# Antibody Fv variants against a Bacillaceae DUF1798 family protein

Target, a DUF1798 family protein: MADVIQTLTSYLHKENEKALRRLEERLQEEGYEPNFFGEVKPYVDEFYPKKDEWQELCKEWIKEEKPKYIAPNQIDSTEENLNNVVLQSFYTDTKVKRFKQMYQANKYVLESILTYKEKGNESI

Starting Fv, with heavy chain (HC) and light chain (LC) each numbered sequentially: VH: QVQLVQSGAEVKKPGASVKVSCKASGYTFIFYGIHWVRQAPGQGLEWMGRIYPRSGYAKYAPRLQDRVTMTRDTSTSTVYMELSSLRSEDTAVYYCARLETFSEVYWGQGTTVTVSS VL: DVVMTQSPLSLPVTLGQPASISCKSSQSLNQSSGSTDLNWFQQRPGQSPRRLIYWASIRDSGVPDRFSGSGSGTDFTLKISRVEAEDVGVYYCMQNRQTPWTFGQGTRLEIK

A model of the two together, with the target as the first chain:
Amino acid sequence: MADVIQTLTSYLHKENEKALRRLEERLQEEGYEPNFFGEVKPYVDEFYPKKDEWQELCKEWIKEEKPKYIAPNQIDSTEENLNNVVLQSFYTDTKVKRFKQMYQANKYVLESILTYKEKGNESI
Amino acid sequence: QVQLVQSGAEVKKPGASVKVSCKASGYTFIFYGIHWVRQAPGQGLEWMGRIYPRSGYAKYAPRLQDRVTMTRDTSTSTVYMELSSLRSEDTAVYYCARLETFSEVYWGQGTTVTVSS
Amino acid sequence: DVVMTQSPLSLPVTLGQPASISCKSSQSLNQSSGSTDLNWFQQRPGQSPRRLIYWASIRDSGVPDRFSGSGSGTDFTLKISRVEAEDVGVYYCMQNRQTPWTFGQGTRLEIK
Repeated sequence: MADVIQTLTSYLHKENEKALRRLEERLQEEGYEPNFFGEVKPYVDEFYPKKDEWQELCKEWIKEEKPKYIAPNQIDSTEENLNNVVLQSFYTDTKVKRFKQMYQANKYVLESILTYKEKGNESI
Repeated sequence: QVQLVQSGAEVKKPGASVKVSCKASGYTFIFYGIHWVRQAPGQGLEWMGRIYPRSGYAKYAPRLQDRVTMTRDTSTSTVYMELSSLRSEDTAVYYCARLETFSEVYWGQGTTVTVSS
Repeated sequence: DVVMTQSPLSLPVTLGQPASISCKSSQSLNQSSGSTDLNWFQQRPGQSPRRLIYWASIRDSGVPDRFSGSGSGTDFTLKISRVEAEDVGVYYCMQNRQTPWTFGQGTRLEIK
């Protein structure tokens, strides 16, 4: 059975990286105007269900397995920051410093989960 | 085209259980959660819970948590809702639905469950 | 649980006139992103519900523009600018900010 948490965390890690790249590209694009129905909505259609499943699975995993250094409030914060980062990456009036702070916080938690899952799979 | 097709009407006695099926077609089954919502005659809508077909993880309304179980079969793209220890107040139309904010919303046709002695 | 309170519960309207339905939540439905987890559903007699509005103000695909939603925080309004015969039914607000997801009691719209 594939590890669904590892799969979804890897997906969200990639989405977090794409969001930073998207914002940086949009900020350099003269005359760009976001299009909610044509651009944003189709993009987030698949993102939100996967992010929501990830959040619920991770909280259940933490309750059951009590991994060191990963807490439920970090999962909740990361879920909310991923919503912000993905959505805001389409808008050039985004406060870039705050965006990058959320991006880095997301990256830290997502990579921590991936590292924990890889160490759990390694032979000692 | 997306469709959610539910099993037929049920008549049950108090204390029995009912299992309603919801077969999904027209989209990738594991990408979206399936919700169950019920409606007693002449009453409003009550959210019962949601299952994620990918993981099989389900979350239930606390009022029903002791009596409801949601499962899925990925080989048939079907979710199931089972409600046990039925009471007369469980008489309702039971809907399955794909209720995502950014996706189009789809409802099953509804399944009438009647609980009578 | 987030309690959703609708008013009025019964709304007789003259054909062609505007209608307005209020919904109040016991907690804020705002996300930090600026979006709001409030939805409006319509249920015509004998039919499954149909979503009209999500994020408090965004019309779902295929919903006529005579329907509009507004509000944020805890106070929300659904407006129908000119009521038509096919608008008869029950209207529900619903929050999806936290589980369990909860609906208002419903507002029955009728043509008088």

All structures and binding effects described here are computed predictions, not measurements.

## HC Y57L

HC Y57, in CDR-H2, lies against target E56, L57 and E60, and this mutant replaces it with leucine. The substitution is predicted to be neutral, so the starting design remains the template, the best design so far. Leucine loses target E60 but still reaches E56 and L57, which suggests that a smaller hydrophobic side chain covers enough of this patch.

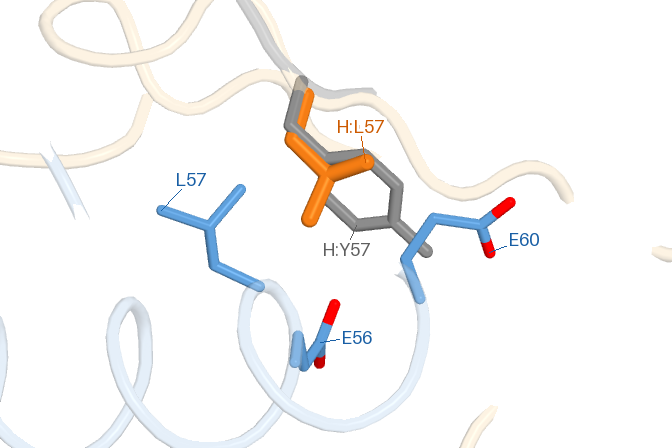
HC Y57L, with the old side chain in gray, the new one in orange, and target E56, L57 and E60 in blue. The close-ups each come from a single predicted structure, whose polar contacts are dashed; some don't hold up in repeat predictions, and the text doesn't count them.

## HC Y32N

In CDR-H1, asparagine replaces HC Y32, which rests on target P49. The mutant ranks worse than the template. Asparagine only grazes the proline, probably because a short, polar amide cannot supply the broad packing surface of an aromatic ring.

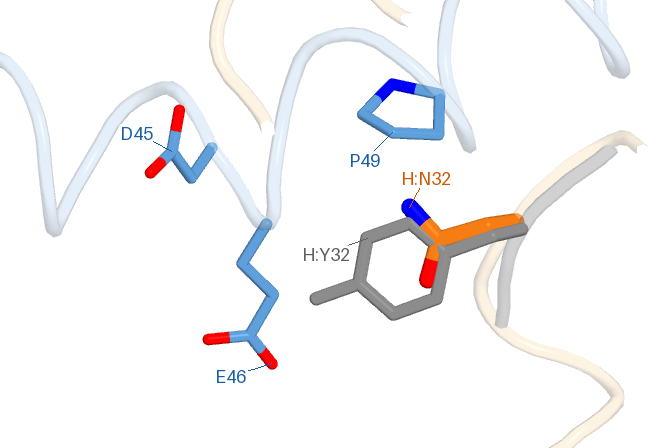
HC Y32N beside target D45, E46 and P49.

## HC S103I

HC S103 in CDR-H3 hydrogen-bonds to target D45 and here becomes isoleucine. This is predicted to impair binding severely. No reliable pose emerges, so the new contacts are unknown. Isoleucine has no hydroxyl to offer the carboxylate, and its branched side chain may also crowd the site.

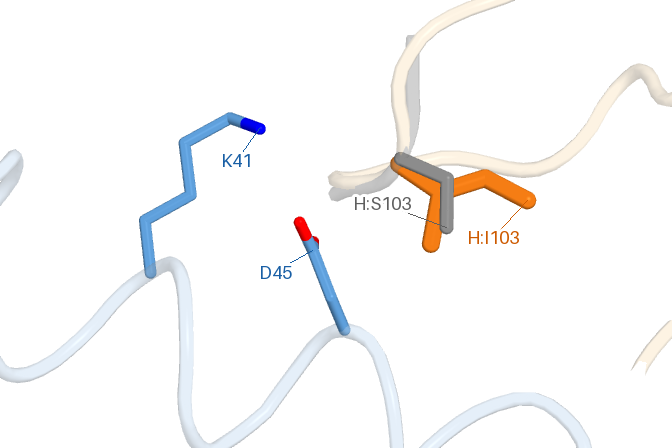
HC S103I with target K41 and D45.

## HC R50G

Glycine replaces HC R50, a CDR-H2 residue that forms a salt bridge with target E56. The mutant comes out far behind in the prediction. Glycine makes no lasting target contact, although HC K59 takes over the bridge to E56. Since that charge still has a partner, the likelier cost is a cavity or added flexibility that unsettles the loop.

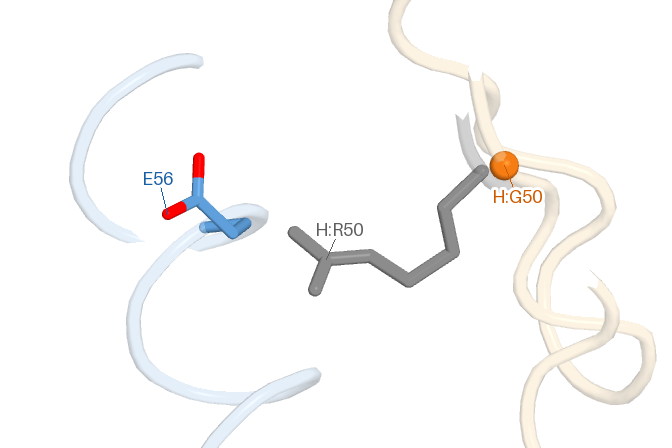
HC R50G opposite target E56.

## HC Y52L

HC Y52 in CDR-H2 packs against target E53 and E56. With leucine in its place, the design ranks far worse. The complex cannot be modelled with confidence, but a flat ring plausibly fits along these glutamate side chains in a way that branched leucine cannot.

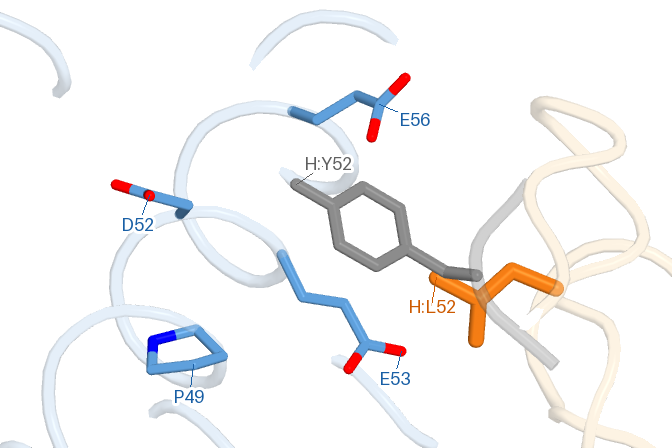
HC Y52L among target P49, D52, E53 and E56.

## HC R50Y/Y52R

This mutant swaps two residues: HC R50, which pairs with target E56, and HC Y52, which lies on target E53 and E56. The swap is predicted to be strongly deleterious. It yields no dependable pose, and neither substitution can be blamed alone. The placement of ring and charge seems to matter, since the loop's composition is unchanged.

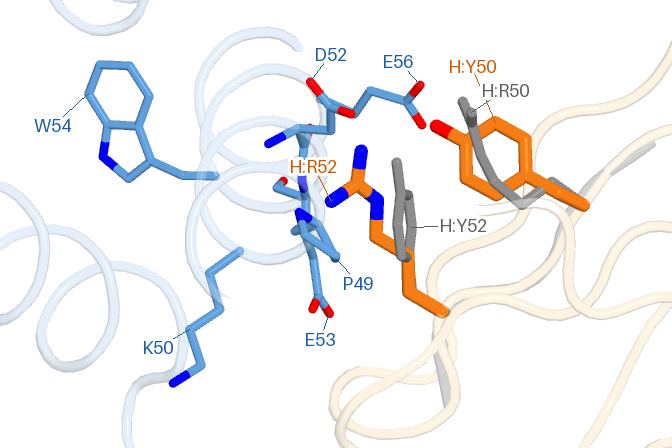
HC R50Y/Y52R laid onto the template's pose, with target P49, K50, D52, E53, W54 and E56.

## HC S55N

HC S55 in CDR-H2 touches target V4 and L57 and makes both backbone and side-chain hydrogen bonds with target E53. Changing it to asparagine is predicted to be very harmful. The mutant's position on the target is uncertain. The larger amide may not fit where the serine hydroxyl does, which would disrupt the bonds to E53.

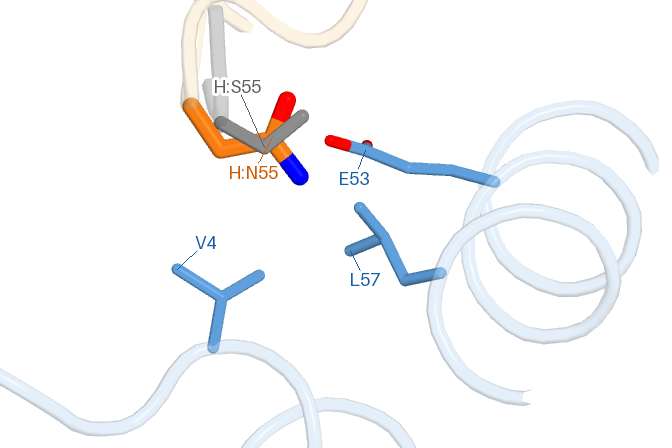
HC S55N superposed on the template's pose, near target V4, E53 and L57.

## LC S32N

In CDR-L1, asparagine replaces LC S32, which touches target E80 and hydrogen-bonds to it. The mutant ranks about level with the template, still the starting design. Asparagine keeps the packing against E80 without the hydrogen bond, so that bond appears to contribute little.

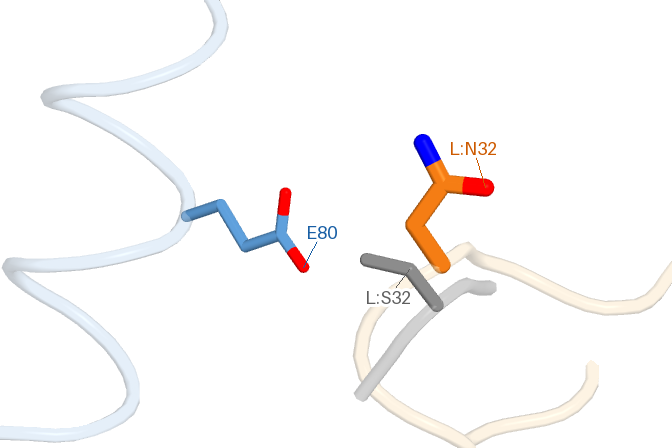
LC S32N at target E80, with the template laid onto the mutant's pose.

## HC F102W

HC F102 in CDR-H3 sits among target F36, K41, V44 and Y48 and makes a backbone hydrogen bond to K41. With tryptophan here, the mutant comes out far behind in the prediction. No trustworthy pose is available to show why, but the larger indole ring may simply be too bulky for this space.

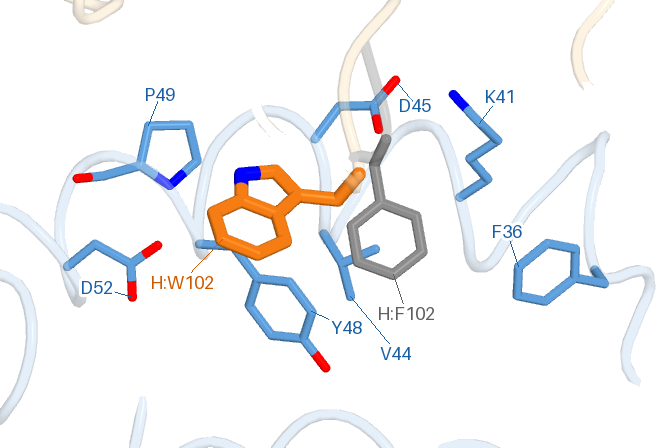
HC F102W with target F36, K41, V44, D45 and Y48.

## LC Q31H/G34R

Two CDR-L1 residues change together: LC Q31, which just brushes target N83, becomes histidine, and LC G34, which has no consistent target contact, becomes arginine. The pair is predicted to improve binding, and this mutant becomes the template.

LC H31 hydrogen-bonds to target E79, while LC R34 lies along target L87 and Y91 and forms a salt bridge with D93. LC S33 also gains a hydrogen bond to target Q88. The bond from LC S32 to target E80 is lost, as is the contact of HC F31 with target E46. The benefit probably comes from extending the loop's reach to more acidic residues, though the share of each substitution is unknown.

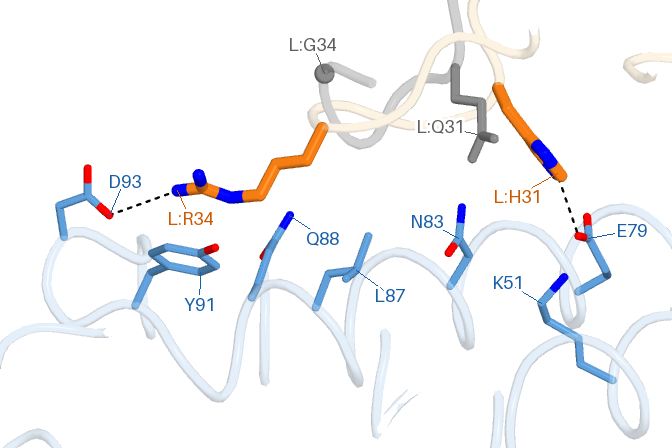
LC Q31H/G34R facing target E79, N83, L87, Q88, Y91 and D93.

## HC F102T

Threonine replaces HC F102, which in the current template contacts target F36, K41, V44, D45 and Y48. The mutant ranks far better and is carried forward as the template.

Threonine gives up target F36 but keeps the backbone bond to K41 and the packing against V44 and Y48, and it adds a hydrogen bond to D45. HC S103 now rests against that aspartate in place of its earlier hydrogen bond. Two salt bridges also appear, from HC E104 to target K41 and from HC K59 to target E56. A small polar side chain probably lets CDR-H3 settle more closely against the target while giving D45 a partner.

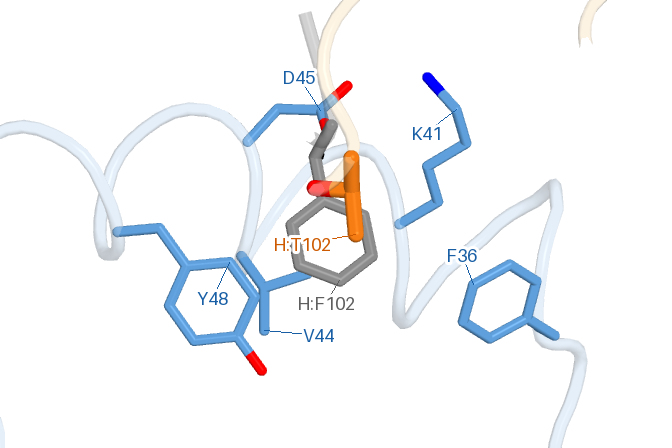
HC F102T among target F36, K41, V44, D45 and Y48.

## LC S32Y

LC S32, which now lies against target N84, becomes tyrosine. The substitution is predicted to be harmful and is not kept. Tyrosine touches target E80, N83 and N84 and hydrogen-bonds to E79, but LC H31 loses its own bond to E79. The large ring may displace its neighbor, trading one interaction for another while crowding the loop.

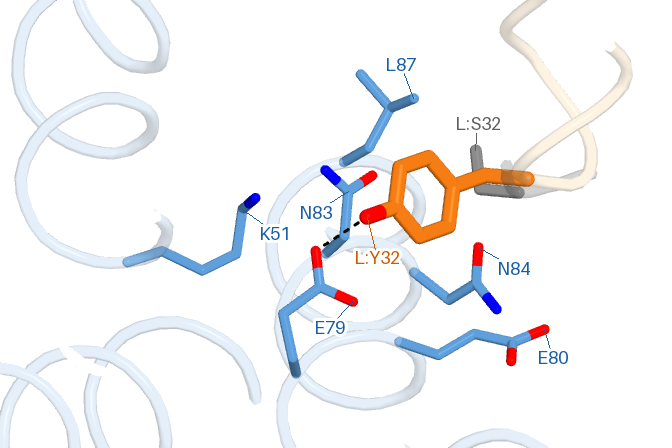
LC S32Y near target E79, E80, N83 and N84.

## HC R50L

Leucine replaces HC R50, which in this template shares target E56 with HC K59. The change is predicted to be harmless, but brings no gain, so the template keeps arginine. Leucine has no stable contact with the target, while HC K59 keeps its salt bridge and also packs against E56. The contrast with glycine suggests that filling this position matters more than its charge, although the two mutants come from different templates.

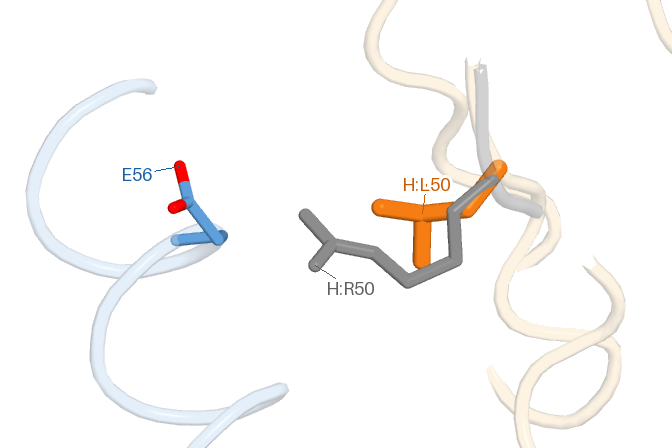
HC R50L across from target E56.

## HC T102Y

HC T102 hydrogen-bonds to target D45, makes a backbone bond to K41 and touches V44 and Y48. Replacing it with tyrosine is predicted to impair binding greatly, and threonine stays. Tyrosine retains the K41 bond and the Y48 contact but loses D45 and V44, and the bridge from HC K59 to target E56 disappears. Taken with phenylalanine and tryptophan, this suggests that a bulky ring suits the site less well than a small hydroxyl side chain.

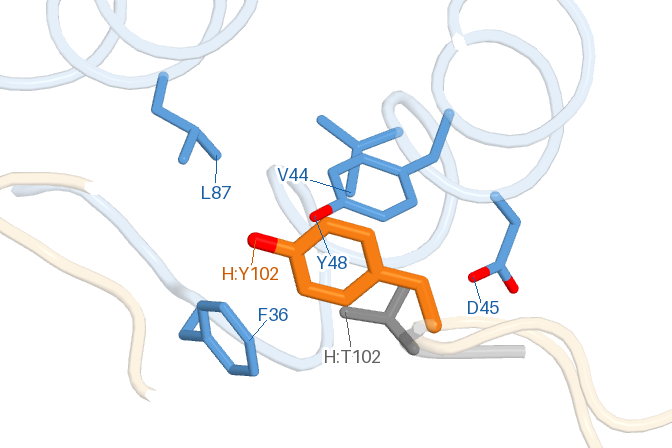
HC T102Y beside target F36, V44, D45 and Y48.

## HC Y52F

HC Y52, lying on target E53 and E56, loses its hydroxyl by becoming phenylalanine. The mutant comes out ahead in the prediction and becomes the template. The ring keeps both glutamate contacts and adds target D52. Farther away, LC S35 gains a hydrogen bond to target N83 and LC R97 a salt bridge to target E80. Given the leucine result, the ring appears to be the useful part, and removing the hydroxyl may let it seat more closely.

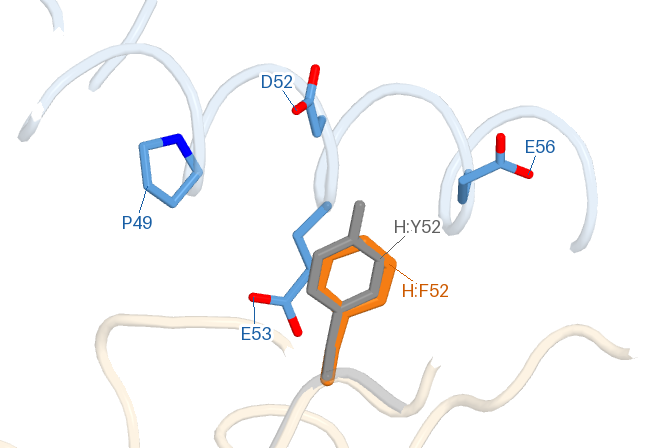
HC Y52F with target P49, D52, E53 and E56.

## LC Q31H/G34R with HC Y52F/F102T

The best design overall carries these four substitutions and ranks far better than the starting Fv, with a confidently modelled interface.

Final Fv: VH: QVQLVQSGAEVKKPGASVKVSCKASGYTFIFYGIHWVRQAPGQGLEWMGRIFPRSGYAKYAPRLQDRVTMTRDTSTSTVYMELSSLRSEDTAVYYCARLETTSEVYWGQGTTVTVSS VL: DVVMTQSPLSLPVTLGQPASISCKSSQSLNHSSRSTDLNWFQQRPGQSPRRLIYWASIRDSGVPDRFSGSGSGTDFTLKISRVEAEDVGVYYCMQNRQTPWTFGQGTRLEIK

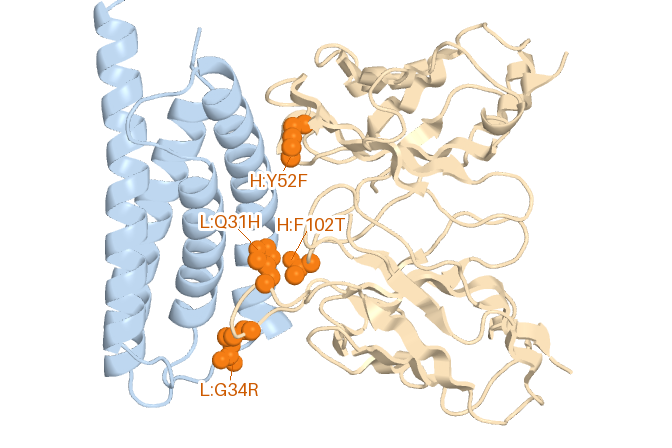
The final complex, with the target in pale blue, the Fv in pale orange and the substituted side chains as orange spheres.

## What the target wants from a binder

The predictions favor a binder that meets this acidic, largely helical surface with small hydrogen-bonding residues, a few well-placed rings and positive charges. In CDR-H3, they favor threonine at HC 102 and serine at HC 103, next to target K41 and D45. In CDR-H2, they favor a ring at HC 52, preferably phenylalanine, and serine at HC 55, with basic side chains nearby to pair with target E53 and E56. Tyrosine at HC 32 covers target P49, and histidine and arginine at LC 31 and 34, tested only together, reach target E79 and D93.

Leucine at HC 57, asparagine at LC 32 and, in the later template, leucine at HC 50 are tolerated. The predictions argue against aromatic bulk at HC 102 or LC 32, larger replacements for the serines at HC 55 and 103, glycine at HC 50, and loss of the ring at HC 32 or 52.